The starting design is a 64-residue minibinder that lays two helices against its target, a PTS EIIA type-2 domain-containing protein from an unclassified Candidatus Epulonipiscium.

Target sequence: MSDLIVKDLVCLKLKASDKTDAIRQMAKLIEKQGRLESYEEYVKSVLDRENEFSTNMGMGIAIPHGKSASVKVPTVAFAKVKKAMDWGEDDDPINMIFLLAVPGNDETNANEHLRILAALSRKLIHDEFRESLLKAKNENTIVSIISSVL

Starting binder sequence: NRRRRRRERRRRERRRIIRLLARMVQLLQRLRAETGSDGGSEEVEEVMEMLRRVRERERELRQQ

The predicted pose of the binder on its target:
């Protein structure tokens, strides 16, 4: 079983003032799991990408991501926001966030972003998958659902 | 009118799926261009094929 996501990387009721705050809170989960050399370098990598191209995918989903030498192992953090929030200036509000972290200088993990995004694509297009995440009431259920597709 | 409303919901859902996949293809293509390896083309092509199939289905249904 992949170690990409574990219980402590899940937040069921994220309260954030804007997308920068959401990214910072979720990156803190990754840091607390001992997976970052530098929290600020990783966060900068995510925010730089988000400013170049918004990661609002539609359907209430955002997938902010960062590839950085500060990331020790490939990681997925997941959050549901308590109230749908803005993610990009003219885009629909979102209610689920997948934050991806991939090592920036490790050939072993060079394609890990691509693999994760393709795997999520296969499932995010299905109502049943999205609803199962929205209805989940504990972190272990989220881990079970997401791990099964990664 | 119940049948009409069901068709409209399915059409809206397909358009949302198209939007998600198109944005995903853009992300995948940008990430592949930035990586230091030659890999990842299967992942990009997989999502591109998913997008093509949904677009074709939407086009077919719009012509009816």
């Amino acid at each position: 079983m992949s170690d990409l996501i574990v219980k402590d990387l899940v937040c069921l009721k994220l309260k954030a003032s804007d997308k920068t705050d959401a990214i910072r809170q979720m990156a803190k989960l990754i840091e607390k799991q001992g997976r970052l050399e530098s929290y600020e370098e990783y966060v900068k990598s995510v925010l730089d990408r988000e400013n170049e191209f918004s990661t609002n995918m539609g359907m209430g989903i955002a997938i902010p991501h960062g590839k950085s030498a500060s990331v020790k192992v490939p990681t997925v953090a997941f959050a549901k926001v308590k109230k749908a929030m803005d993610w990009g200036e003219d885009d629909d509000p979102i209610n689920m966030i997948f934050l991806l972290a991939v090592p920036g200088n490790d050939e072993t993990n060079a394609n890990e972003h691509l693999r994760i995004l393709a795997a999520l694509s296969r499932k995010l297009i299905h109502d049943e998958f999205r609803e199962s995440l929205l209805k989940a009431k504990n972190e272990n259920t989220i881990v079970s659902i997401i791990s099964s597709v990664l | 009118n119940r049948r009409r409303r069901r068709r409209e919901r399915r059409r809206r859902e397909r358009r949302r799926i198209i939007r998600l996949l198109a944005r995903m293809v853009q992300l995948l293509q940008r990430l592949r261009a930035e990586t230091g390896s030659d890999g990842g083309s299967e992942e990009v092509e997989e999502v591109m094929e998913m997008l093509r199939r949904v677009r074709e289905r939407e086009r077919e249904l719009r012509q009816q």

Structures and outcomes alike are computed, not measured, with each sequence change judged by how well the two chains are predicted to fit.

The binder's first helix does most of the touching. Its Leu20, Leu21, Met24, Leu27, Leu28 and Leu31 cover a mostly hydrophobic surface that includes target Phe53, Met57, Leu114, Leu117 and Ile125. Its second helix rests Glu43, Glu46, Val47 and Met50 along the target helix bearing Ala118 and Arg122. Swaps are always in the binder, and each mutant is built from and compared with the baseline, the best design so far.

Problem: What happens with Arg19 to His, Arg32 to Lys and Met50 to Arg?

Solution: The mutant ranks about level with the baseline, which stays. Arg50 keeps methionine's contact with target Arg122 and Ile125 but loses Ser121 and brings like charges together. His19 remains peripheral, and Lys32 only grazes target Leu114. These positions appear tolerant.

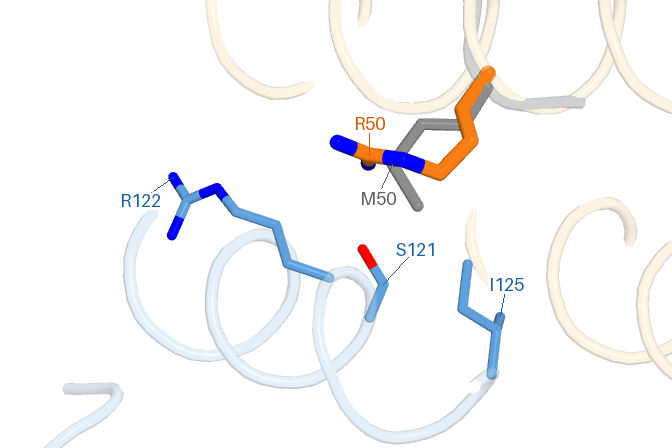
Met50 to Arg beside target Ser121, Arg122 and Ile125, with the old side chain gray, the new one orange and target residues blue. In every panel, a dashed line is a polar contact in that particular model; the text counts only contacts that most of the models share.

Problem: How does the design fare with Leu20 to Lys, Met24 to Val and Glu34 to Leu?

Solution: Predicted affinity decreases sharply, and no reliable binding arrangement emerges. In the baseline, Leu20 meets target Met57, Met24 meets target Leu117 and Ser121, and Glu34 pairs with target Arg49. Placing a charge on the hydrophobic face while shortening its neighbor is a plausible cause.

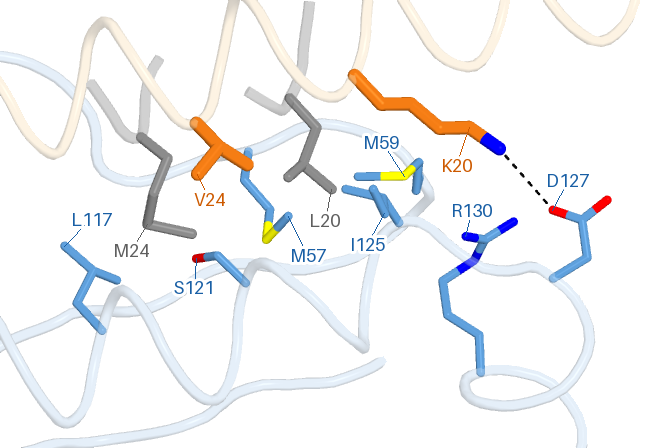
Leu20 to Lys and Met24 to Val, with target Met57, Met59, Leu117 and Ser121.

Problem: What comes of Leu27 to Ala, Arg32 to Asn and Glu43 to Phe?

Solution: This mutant outperforms the baseline in silico and replaces it. Phe43 meets target Leu114, Arg115 and Ala118, as glutamate did, but a nonpolar ring may suit that partly greasy patch better. Asn32 still touches target Leu114. Ala27 gives up target Phe53 and His65, while the binder's Met24 shifts from target Leu117 toward Met57 and Ile63. The credit cannot be divided among the swaps.

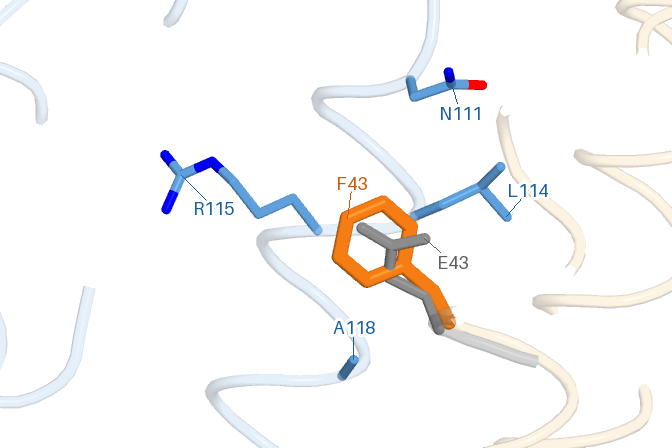
Glu43 to Phe, with target Leu114, Arg115 and Ala118.

Problem: Where do Ile17 to Trp, Ala27 to Ile and Asn32 to Gly leave the design?

Solution: It scores far below the baseline, and the model cannot place it with confidence. Tryptophan may be too bulky where Ile17 meets target Ile125, and glycine, which removes the side chain touching target Leu114, tends to loosen helices. Ala27 only brushes target Met57 and Leu117; leucine fitted there earlier, so size alone is a weak explanation at that position.

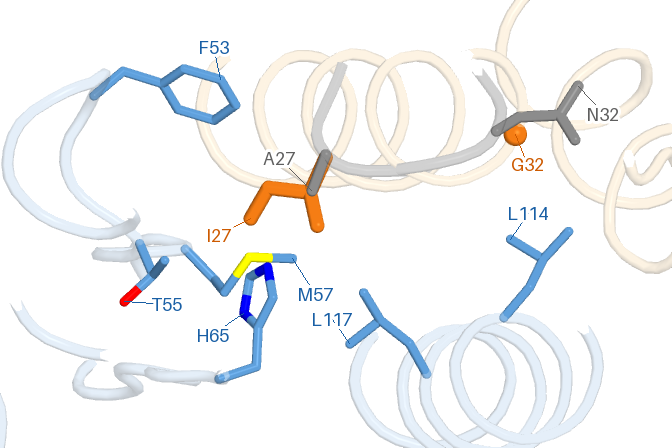
Ala27 to Ile and Asn32 to Gly, with target Phe53, Met57, Leu114 and Leu117.

Problem: What is the effect of Glu13 to Gln, Arg19 to Trp and Gly39 to Phe?

Solution: The calculation strongly disfavors the mutant and settles on no pose. Gln13 cannot keep the salt bridge to target Arg130. The other swaps put large rings where contact was faint, near target Met57 and Asn111, so crowding is possible, though the old contacts do not identify a cause.

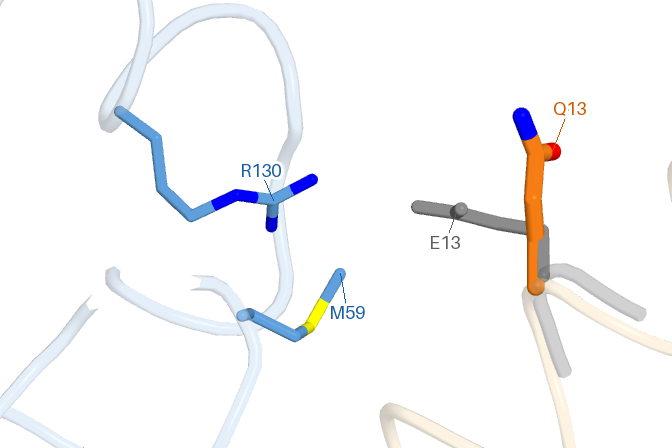
Glu13 to Gln laid onto the baseline pose, with target Met59 and Arg130.

Problem: How do Leu28 to Met, Gly39 to Glu and Phe43 to Leu compare?

Solution: Predicted affinity increases, and all three swaps enter the baseline. Met28 keeps target Leu114 and Leu117 and also reaches Ala118. Where glycine hardly touched, Glu39 hydrogen-bonds to target Asn111 and forms a salt bridge with Arg115. Leu43 holds the ring's contacts with less bulk. Elsewhere, the binder's Arg30 pairs with target Glu52 as its Glu34 lets go of target Arg49. Several of these changes may contribute.

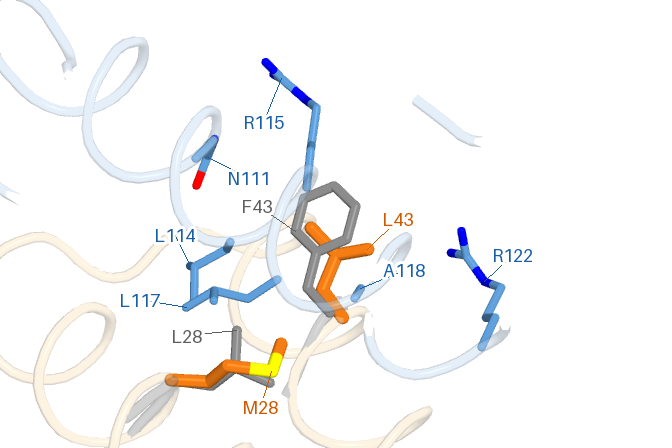
Phe43 to Leu and Leu28 to Met, with target Leu114, Arg115, Leu117 and Ala118.

Problem: What follows from Met24 to Glu, Met28 to Ile and Leu43 to Ala?

Solution: The mutant ranks much lower, with no trustworthy pose. Met24 now sits among target Met57, Ile63 and Leu120, where burying a carboxylate should be costly. The other swaps shorten the side chains covering target Leu114 and Ala118, which probably compounds the loss.

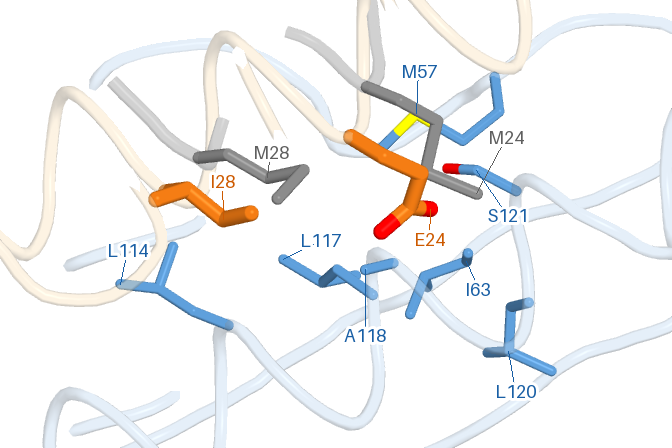
Met24 to Glu and Met28 to Ile laid onto the baseline pose, with target Met57, Ile63, Leu114 and Leu120.

Problem: How does the calculation treat Arg15 to Lys, Met24 to Ile and Gln26 to Gly?

Solution: It finds little difference, and the baseline stands. Position 15 has no lasting contact either way, and Gly26 gives up target Phe53. Ile24 keeps target Met57 and trades Ile63 and Leu120 for Leu117, while the binder's Leu20 gains target Met57 and Leu124. The hydrophobic face seems able to repack around isoleucine.

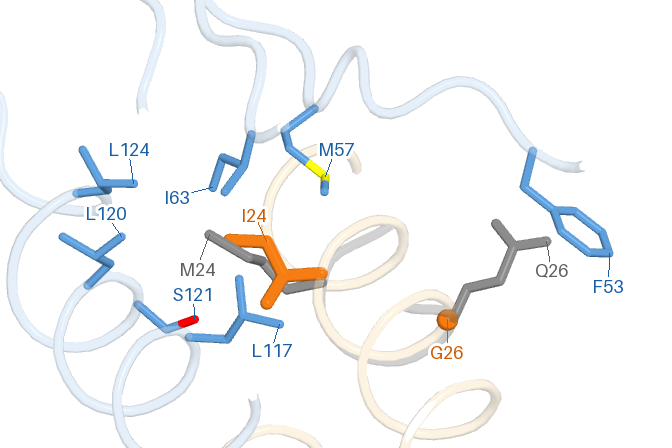
Met24 to Ile and Gln26 to Gly, with target Phe53, Met57, Ile63 and Leu117.

Problem: What do Arg16 to Ala, Ile17 to Asn and Glu42 to Ala do?

Solution: Predicted affinity is essentially unchanged, so none is kept. Ala16 still touches target Met59, and Asn17 stays against target Ile125, adding a hydrogen bond to its backbone. Position 42 makes no steady contact. The binder's Glu13 loses its salt bridge to target Arg130, suggesting that this pair is dispensable.

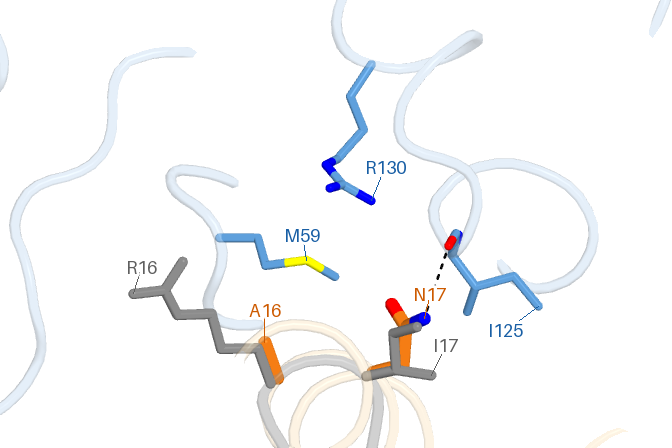
Ile17 to Asn and Arg16 to Ala, with target Met59, Ile125 and Arg130.

Problem: What results from Ile17 to Val, Leu21 to Trp and Met24 to Ile?

Solution: The mutant underperforms badly in silico. Val17 and Trp21 both retain target Ile125, and Ile24 still meets target Met57 and Ile63, although the binder's Gln26, Arg30 and Val47 lose contacts. Since Ile24 and a change at position 17 were each tolerated before, suspicion falls on the bulk of Trp21.

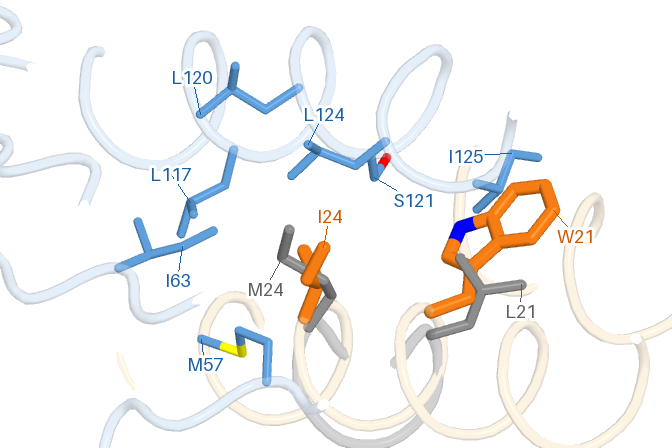
Met24 to Ile and Leu21 to Trp, with target Met57, Ile63, Ser121 and Ile125.

Problem: How does the design respond to Leu21 to Ile, Glu39 to Asp and Glu46 to Gln?

Solution: It ranks lower than the baseline. The shorter Asp39 loses the bonds to target Asn111 and Arg115, and neutral Gln46 loses the salt bridge to target Arg122. Ile21 still meets target Ile125. The lost polar links may matter, but so may the altered shape at position 21.

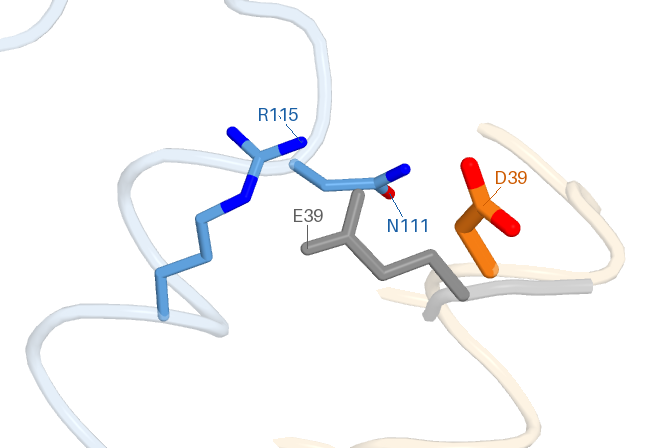
Glu39 to Asp, with target Asn111 and Arg115.

Problem: What about Arg16 to Glu, Met28 to Ile and Leu31 to Ile?

Solution: The calculation disfavors this set. Glu16 keeps target Met59, but Ile28 no longer reaches target Ala118, and Ile31 loses target His65. Isoleucine branches close to the backbone, so it probably fills these spaces less well than methionine and leucine.

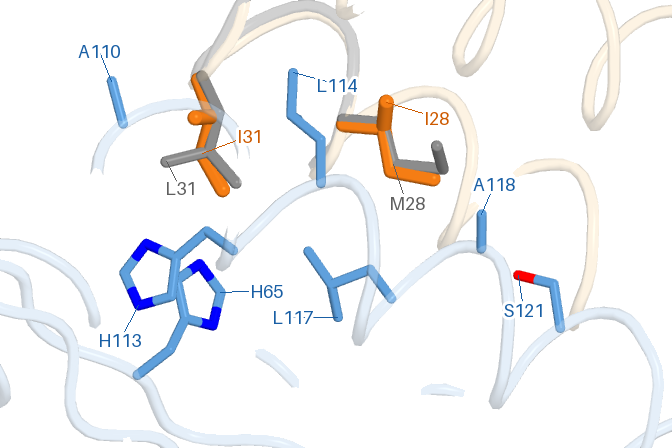
Leu31 to Ile and Met28 to Ile, with target His65, His113, Leu114 and Ala118.

Problem: Where does a mutant with Leu20 to Ile, Met24 to Leu and Glu39 to Leu rank?

Solution: It scores below the baseline. Ile20 adds target Met57 and Leu124, but Leu24 loses target Ile63 and Leu120 while gaining Ser121. Leu39 touches target Asn111 without glutamate's polar bonds. Keeping a side chain hydrophobic evidently need not preserve its fit.

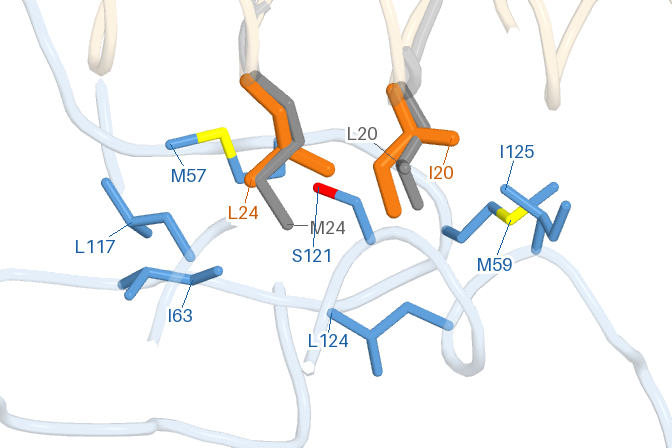
Leu20 to Ile and Met24 to Leu, with target Met57, Met59, Ile63 and Leu124.

Problem: What changes with Glu13 to Ile, Arg16 to Gln and Glu39 to Arg?

Solution: The ranking hardly moves, and the baseline is retained. Ile13 gives up the salt bridge to target Arg130 but also removes a like charge near target Asp127. Gln16 keeps target Met59. Arg39 rests against target Asn111 with no hydrogen bond or salt bridge, so losing Glu39's bonds is unlikely to explain the earlier declines by itself.

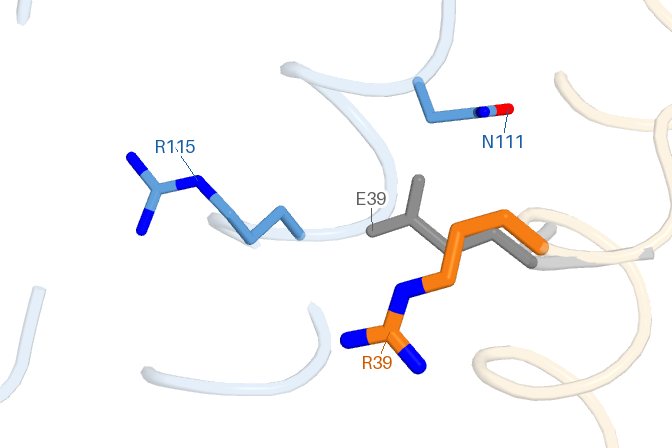
Glu39 to Arg, with target Asn111 and Arg115.

Problem: How do Leu20 to Met, Leu21 to Ile and Arg23 to Ala turn out?

Solution: Predicted affinity decreases. Met20 spreads from target Met59 to Met57, Ile61, Leu124 and Ile125, and Ile21 keeps Ile125. Ala23, however, loses arginine's hydrogen bond to the target Asn56 backbone and its salt bridge to target Asp91. Wider hydrophobic contact may not replace that anchor, though Ile21 also appeared in an earlier decline.

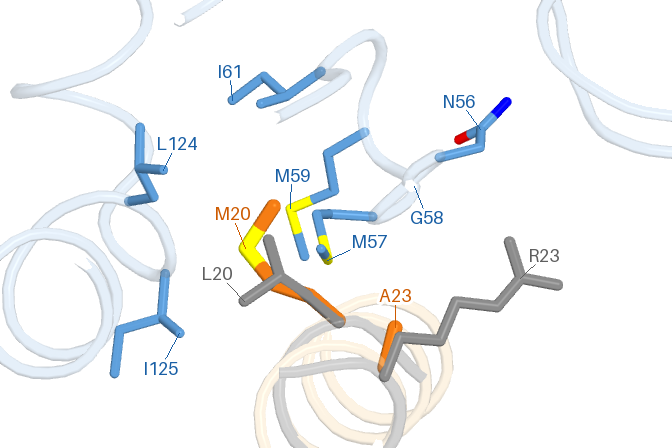
Leu20 to Met and Arg23 to Ala, with target Asn56, Met57, Met59 and Leu124.

Problem: What is predicted for Arg23 to Gln, Met24 to Phe and Arg30 to Leu?

Solution: The mutant scores far below the baseline and has no dependable placement. The swaps remove the charges that pair with target Asp91 and Glu52, and put a rigid ring where flexible methionine nestled against target Ile63 and Leu120. Either change could be responsible.

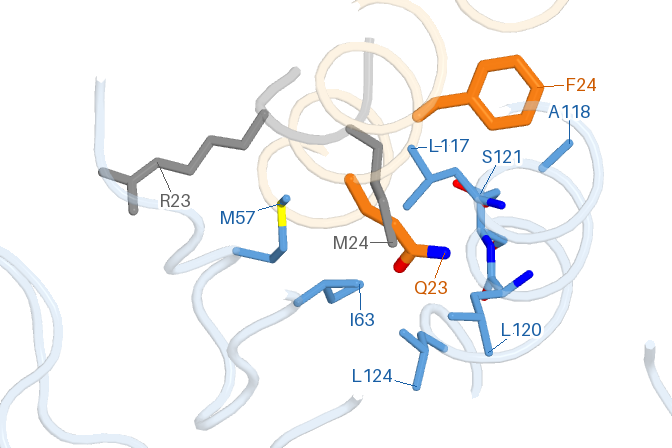
Met24 to Phe and Arg23 to Gln laid onto the baseline pose, with target Met57, Ile63 and Leu120.

Problem: What is the outcome of Gln26 to Ser, Met28 to Phe and Arg30 to His?

Solution: Predicted affinity decreases steeply. Ser26 only skims target Phe53, and His30 replaces the salt bridge to target Glu52 with a hydrogen bond. Phe28 meets the same target residues as methionine. The contacts explain little here, though the ring may fit poorly beside target Leu117 and Ala118.

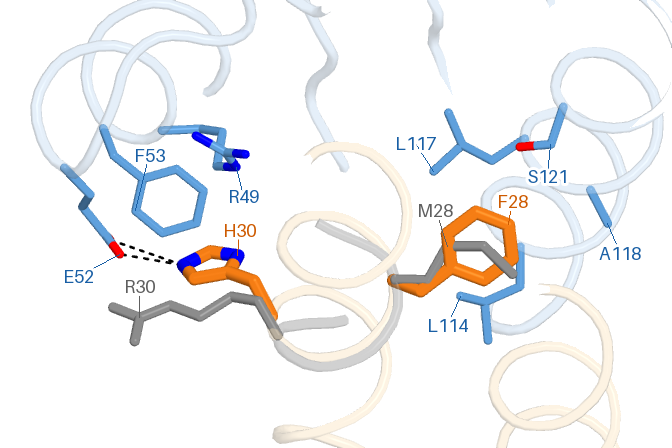
Met28 to Phe and Arg30 to His, with target Glu52, Phe53, Leu117 and Ala118.

Problem: How does the design do with Leu20 to Lys, Met28 to Phe and Glu46 to Val?

Solution: It ranks far lower, and its position on the target is uncertain. Lys20 brings charge to the hydrophobic patch at target Met59, and Val46 cannot pair with target Arg122. Lys20 and Phe28 have each accompanied a large drop before, so both are suspects.

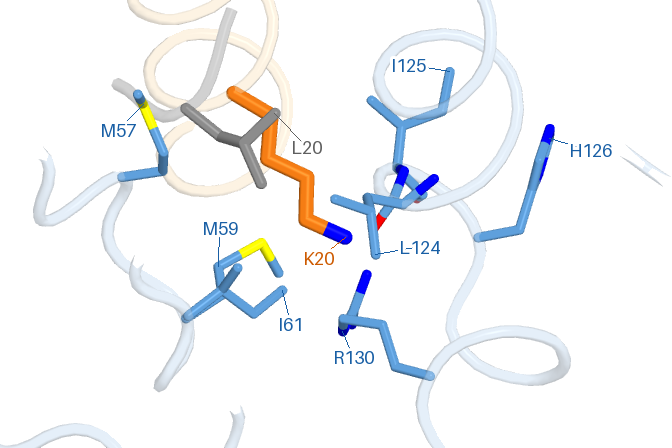
Leu20 to Lys laid onto the baseline pose, with target Met57, Met59, Leu124 and Ile125.

Problem: What happens with Arg23 to Pro, Asn32 to Leu and Val44 to Tyr?

Solution: The mutant is heavily disfavored by the calculation, which yields no convincing complex. Proline removes the links to target Asn56 and Asp91 and probably kinks the main binding helix. Leu32 and the large Tyr44 also alter positions beside target Leu114.

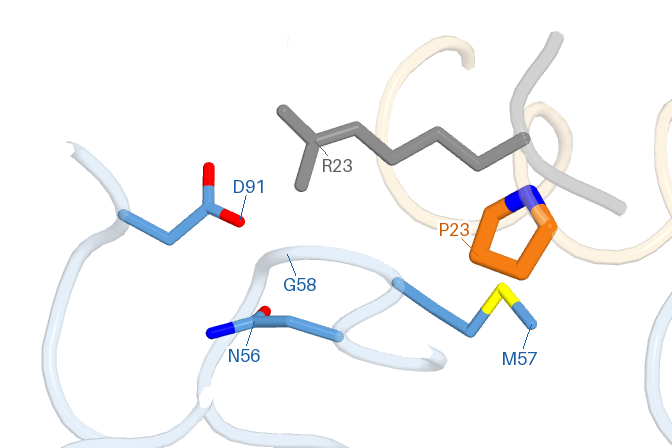
Arg23 to Pro laid onto the baseline pose, with target Asn56, Met57 and Asp91.

The best design overall carries Leu27 to Ala, Leu28 to Met, Arg32 to Asn, Gly39 to Glu and Glu43 to Leu. It ranks higher than the start, and its interface is predicted with confidence.

Final binder sequence: NRRRRRRERRRRERRRIIRLLARMVQAMQRLNAETGSDEGSELVEEVMEMLRRVRERERELRQQ

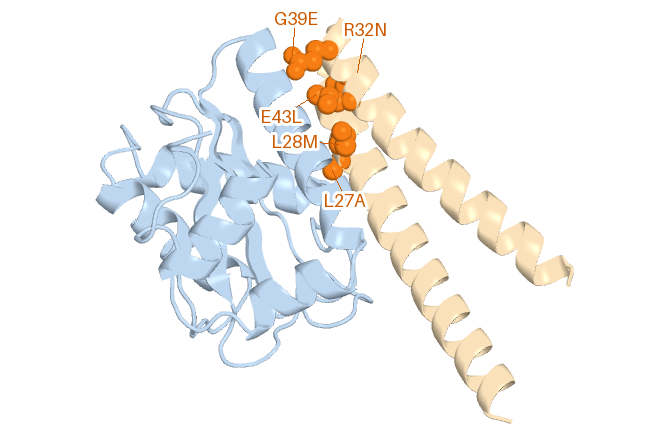
The final complex, with the target pale blue, the binder pale orange and side chains that differ from the start as orange spheres.

Because swaps came in groups, the lessons for single positions are inferences. The predictions favor a hydrophobic core of medium-sized side chains on the binder: leucine at 20 and 21 against target Met59 and Ile125, methionine or possibly isoleucine at 24 by target Met57, and methionine at 28 with leucine at 31 and 43 around target Leu114. Alanine suffices at binder position 27.

Around that core, they favor the binder's Arg23 facing target Asn56 and Asp91, its Arg30 near target Glu52 and Phe53, and its Glu46 opposite target Arg122. Binder position 39 accepts a long polar side chain, glutamate or arginine, beside target Asn111, while positions 13, 15, 16 and 42 look more forgiving. The predictions argue against charges at binder positions 20 and 24, aromatic rings at 21, 24 and 28, isoleucine at 21 and 28, and proline within the first helix.